# Mutating a minibinder against 2'-5' RNA ligase

The target is a 2'-5' RNA ligase from Bacillota.

Target sequence: MLKRCIMIFPKFENGQVIDKIREKYDPLVTHVRPHITLVFPFDSNIKTNELKNHISLVLSEVETFEVILKGITPVSSFGKYLFLNIEKGTEEIIQLHKKLYTGILEEHFPEWLKGNNFLPHMTVGSFQKEEEFQMAAEETKAVVDAFRTIVTAVSVEIIDENEDSIIELEIPLKAI

Starting binder sequence: RKEELEENLAKVLGENPNFYFISRSKLVKLFKEYLAEHAPELSNMTDEEVEEFQDEFSRKYMR

Every structure and binding outcome described here is computed, not measured.

## 1. L13K and Y20F

In the starting binder, the first template, L13 in helix 1 rests against target F78 and W112, and loop residue Y20 against target V75, F83 and L119. The variant is a much poorer predicted binder. Both positions keep their partners, and F20 adds target F78 and a backbone hydrogen bond to S77. Placing lysine's charge against aromatic rings may be the cost, though neither mutation is isolated.

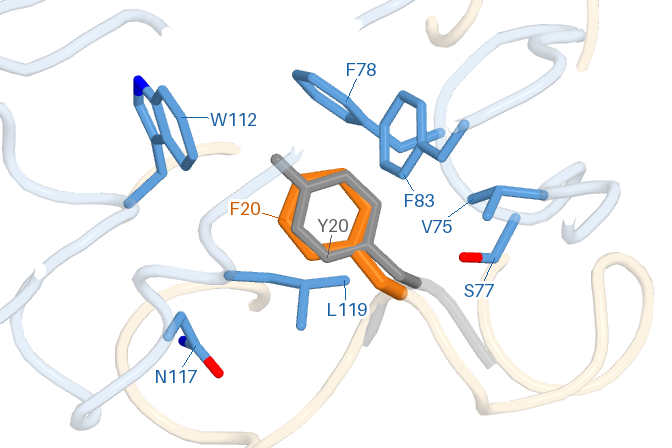
Y20F near target V75, F78, F83 and L119, with the old side chain gray, the new one orange and target residues blue. Only one of the repeated predictions is pictured each time, with dashes for its possible hydrogen bonds; the text goes by what most predictions agree on, which may be fewer bonds.

## 2. L13H and F21I

L13 contacts target F78 and W112, while loop residue F21 covers target V75 and L119. The pair is predicted to be severely damaging. H13 retains leucine's contacts, but I21 only grazes target S77. Lost hydrophobic cover and a more polar position 13 could both contribute.

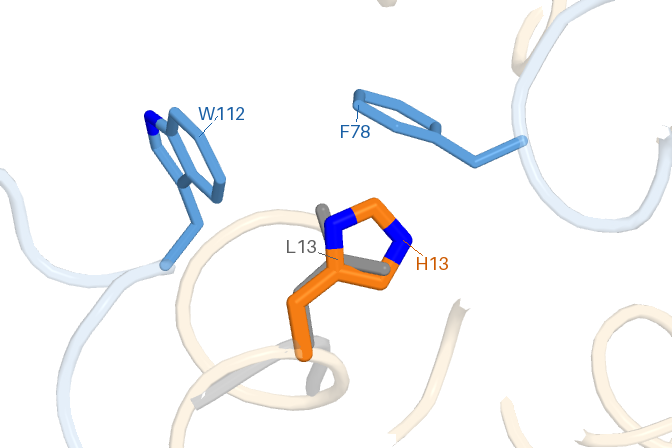
L13H beside target F78 and W112.

## 3. Y20L and Y61N

Y20 lies on target V75, F83 and L119, and Y61 in helix 3 on target W112. This variant is a better predicted binder and becomes the template. L20 trades target F83 for F78 and gains a backbone hydrogen bond to S77, while N61 still meets target W112. Smaller side chains may let the binder settle more comfortably.

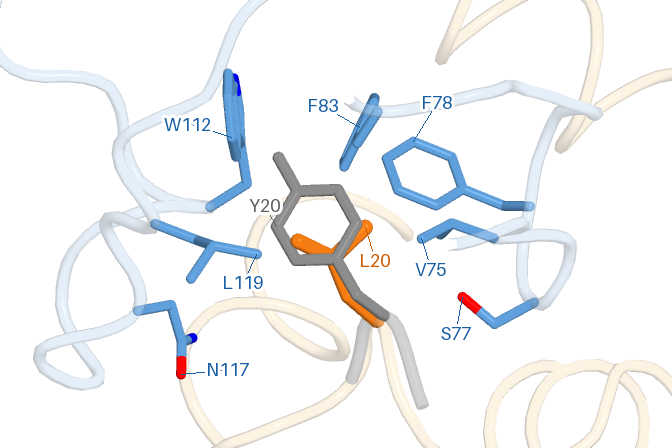
Y20L among target V75, S77, F78, F83 and L119.

## 4. R24H and M62Y

R24 in helix 2 hydrogen-bonds to the backbone of target S76 and G79. M62, in the tail, touches target F78, Y81 and W112. The result is a poorer predicted binder. Y62 additionally reaches target F40 and H121, but the shorter H24 loses arginine's hydrogen bonds, which probably outweighs the extra packing.

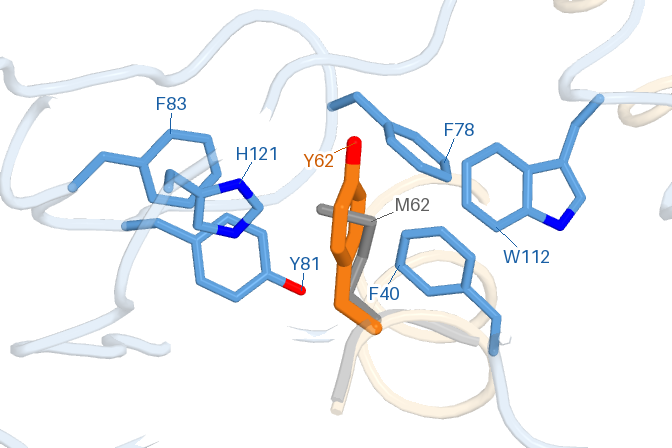
M62Y with target F40, F78, Y81, W112 and H121.

## 5. L13I and N16T

L13 sits against target F78 and W112, and loop residue N16 only brushes target N117. The mutations are predicted to be tolerated, without a gain, so the template stays. I13 keeps the same partners, and the T16 backbone bonds to target N117. Isoleucine seems to preserve the aliphatic character that suits these rings.

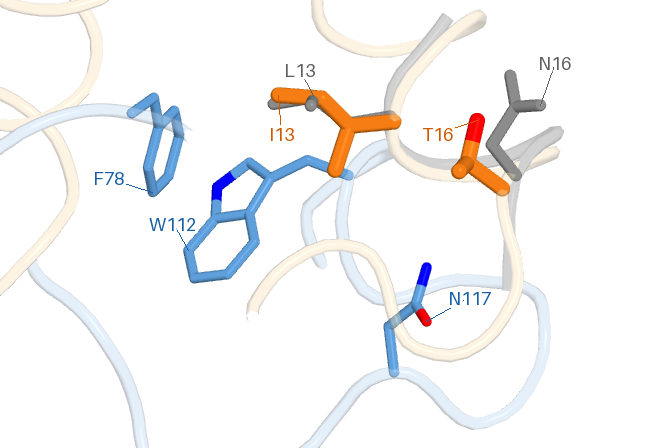
L13I and N16T near target F78, W112 and N117.

## 6. L20W and R63S

L20 contacts target V75, F78 and L119. The binder's terminal R63 nestles among target C5, V32, P41 and I159, forms a salt bridge with E157, and hydrogen-bonds to H35, T37 and E163. Predicted binding is about unchanged, and the template is kept. S63 holds target H35, T37 and P41 without the salt bridge, while W20 spreads over target F78, F83, W112 and L119. Gains at one site may offset losses at the other.

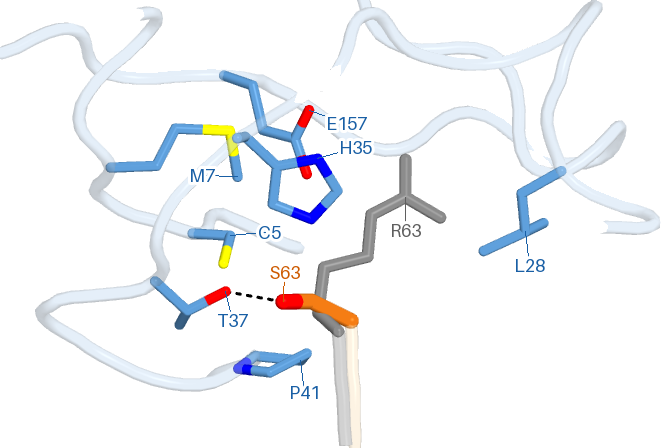
R63S with target H35, T37, P41 and E157.

## 7. P17L and R63L

Loop residue P17 skims target G115 and N117, while R63 occupies the pocket around target E157. The variant is a far poorer predicted binder. L17 touches target G115, and L63 leaves the pocket for target F78, Y81 and W112. Binder M62 loses target Y81, suggesting that a hydrophobic terminus competes with its neighbor for the aromatic patch.

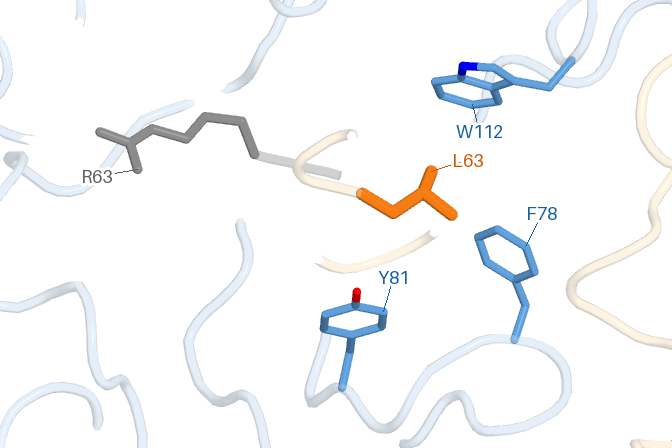
R63L near target F78, Y81 and W112, with the old binder laid onto the new pose.

## 8. L13I and R63L

L13 leans on target F78 and W112, and R63 pairs with target E157. Together the mutations are predicted to be damaging. I13 preserves its contacts, while L63 again moves to the aromatic patch. Since L13I is tolerated in variant 5, the displaced terminus is the likelier cause.

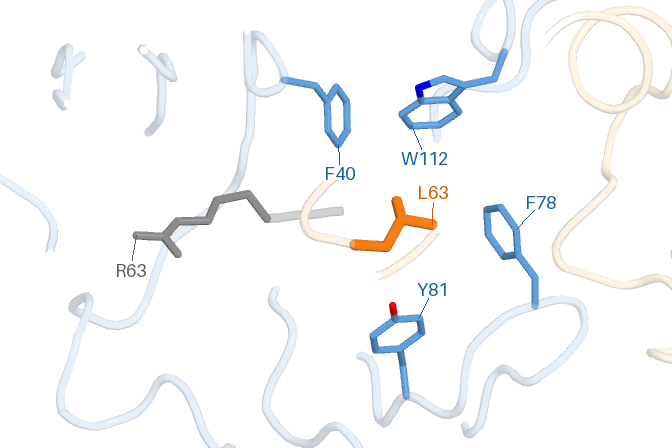
R63L near target F40, F78, Y81 and W112, with the old binder superimposed on the new pose.

## 9. L20S and N61Y

L20 covers target V75, F78 and L119, and N61 meets target W112. A much poorer predicted binder results. S20 hardly reaches the target, and although the restored Y61 touches target W112, binder M62 loses both that residue and target F78. Serine is probably too small and polar here, and tyrosine may crowd the tail.

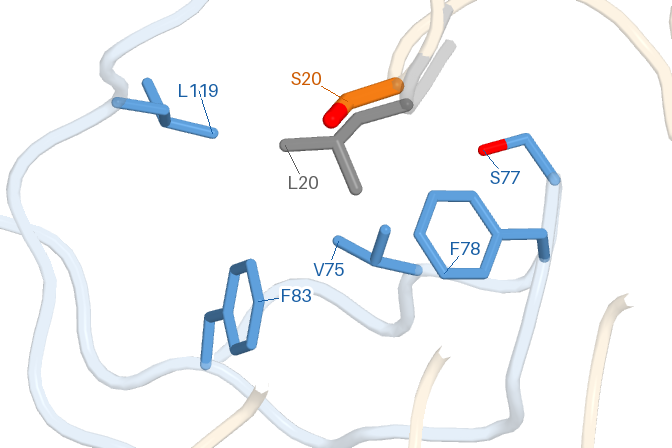
L20S facing target V75, F78, F83 and L119.

## 10. S58N and K60E

In helix 3, S58 fits against target F78 and Y81, hydrogen-bonding to the latter, while K60 grazes target P41. The change is predicted to be strongly damaging. N58 adds a bond to the backbone of target F78, and E60 stays peripheral. However, R24 loses its bond to target G79, and M62 its contact with target Y81. The larger asparagine may disturb a close fit, though the charge reversal could also matter.

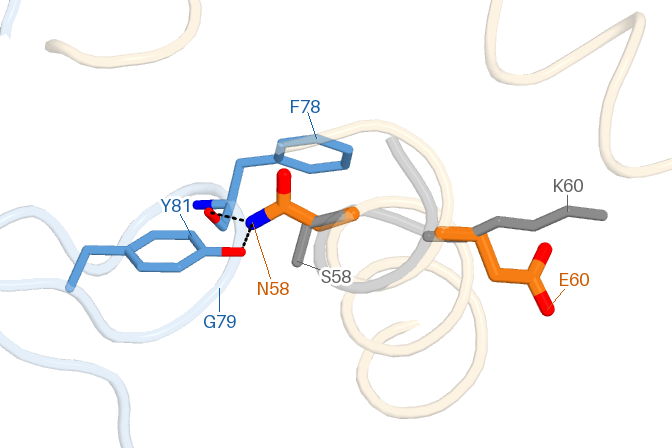
S58N and K60E with target F78, G79 and Y81.

## 11. L27I and N61D

L27 in helix 2 touches target F78, and N61 touches target W112. This is a far poorer predicted binder. I27 shifts to target S77, D61 makes only glancing contacts, and binder L20 and M62 both lose target F78. Uncovering that ring is a plausible cause, as is placing a charge beside target W112.

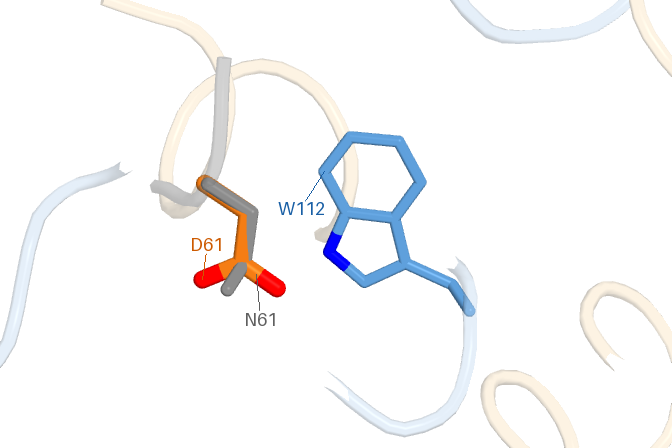
N61D beside target W112.

## 12. L27Y and K60M

L27 rests on target F78, while K60 scarcely reaches target P41. The pair is predicted to be highly damaging. Y27 contacts target S77 and F78, and M60 has no stable partner on the target. These contacts do not explain so large a decline.

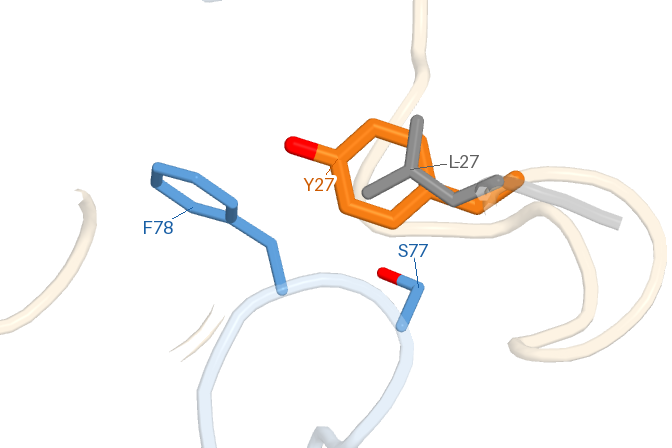
L27Y against target S77 and F78.

## 13. R24L and R63H

R24 bonds to the backbone of target S76 and G79, and R63 forms the salt bridge with target E157. Replacing both gives a much poorer predicted binder. L24 makes only a backbone bond to target S76, and H63 hydrogen-bonds to target E157 without a salt bridge. The pose shifts, and helix 1 loses its packing against target E111, so the arginines may help orient the binder.

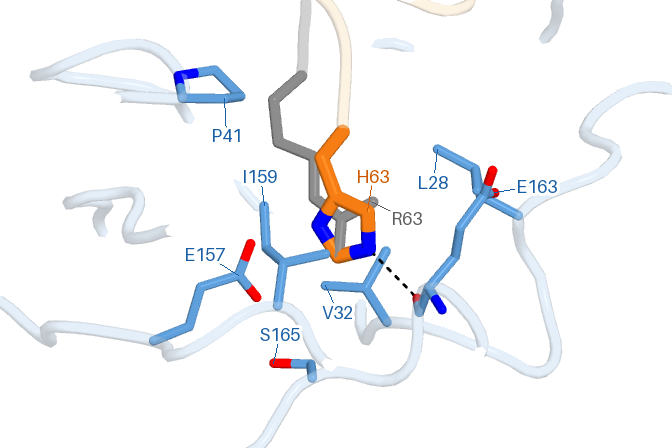
R63H among target L28, V32, E157, I159 and E163.

## 14. N16Q and F19D

N16 lightly touches target N117, while loop residue F19 lies against target F78, W112 and N117. The mutations are predicted to be severely damaging. Neither new residue makes much contact, and the binder loop loses backbone bonds to target S77 and N117. Aspartate probably cannot replace a ring that seats the loop on this aromatic surface.

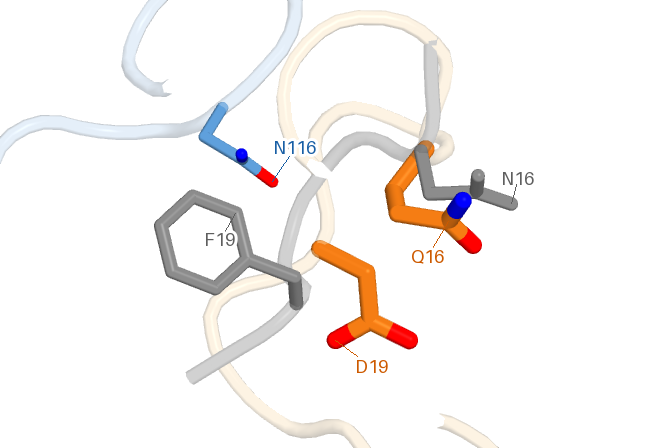
F19D and N16Q near target N116, with the old binder laid onto the new pose.

## 15. F19H and S58G

F19 contacts target F78, W112 and N117, and S58 contacts target F78 and Y81. The pair is predicted to be advantageous and enters the template. H19 keeps the ring's contacts, and G58 keeps a backbone bond to target Y81. New backbone bonds link binder H19 and N16 to target N117, and binder I22 to target S77. Retaining a ring while removing bulk may allow closer seating, but neither mutation can be credited alone.

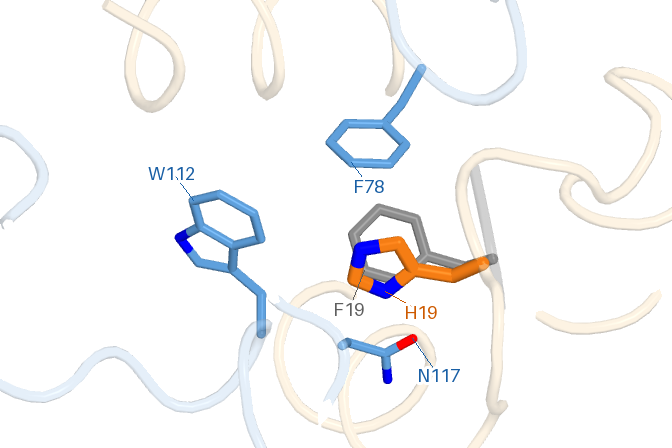
F19H with target F78, W112 and N117.

## 16. L13Y and H19Q

L13 and H19 both press against target F78 and W112. The variant is a much poorer predicted binder. Y13 keeps its contacts and bonds to the backbone of target S77, but Q19 retains only target N117, and L20 loses its bond to target S77 and its packing on F83. Removing the ring likely loosens the loop, and tyrosine's bulk may add strain.

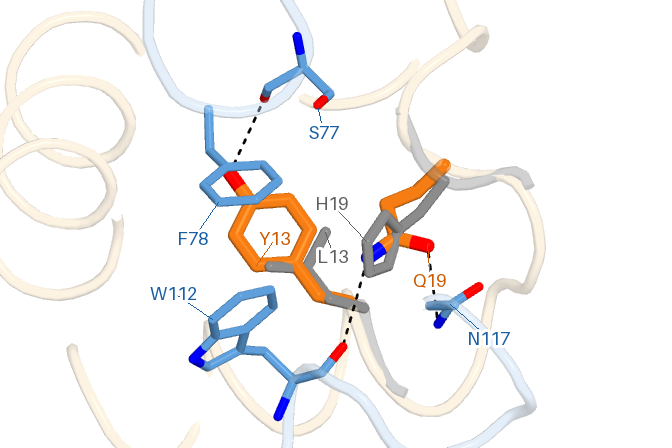
H19Q and L13Y near target S77, F78, W112 and N117.

## What the target wants

The best design is variant 15, carrying F19H, Y20L, S58G and Y61N. It is a far better predicted binder than the start, with a confidently modelled interface.

Final binder sequence: RKEELEENLAKVLGENPNHLFISRSKLVKLFKEYLAEHAPELSNMTDEEVEEFQDEFGRKNMR

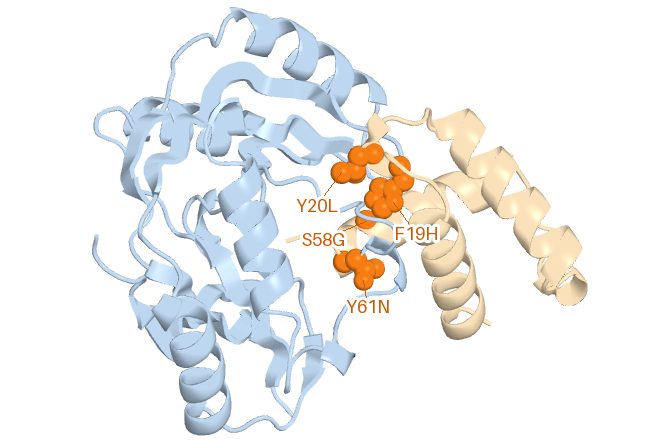
The final complex, with the target pale blue, the binder pale orange and side chains that differ from the start as orange spheres.

The predictions favor enclosing target F78 and W112, using binder positions 13, 19, 20, 27, 57, 61 and 62. They prefer an aliphatic residue at 13, a ring at 19, a sizeable hydrophobe at 20 and leucine at 27, with compact, neutral residues at 58 and 61. Around this core, the binder's loop backbone bonds to target S77 and N117, arginine at 24 reaches the target backbone, and arginine at 63 fills the pocket at target E157, although serine there is tolerated alongside L20W.

The predictions disfavor charged or aromatic residues at binder position 13, loss of the ring at 19 or 21, serine at 20, shorter replacements for R24, asparagine at 58, aspartate at 61, and leucine or histidine at 63. Because every variant pairs two mutations, each single-position preference remains an inference.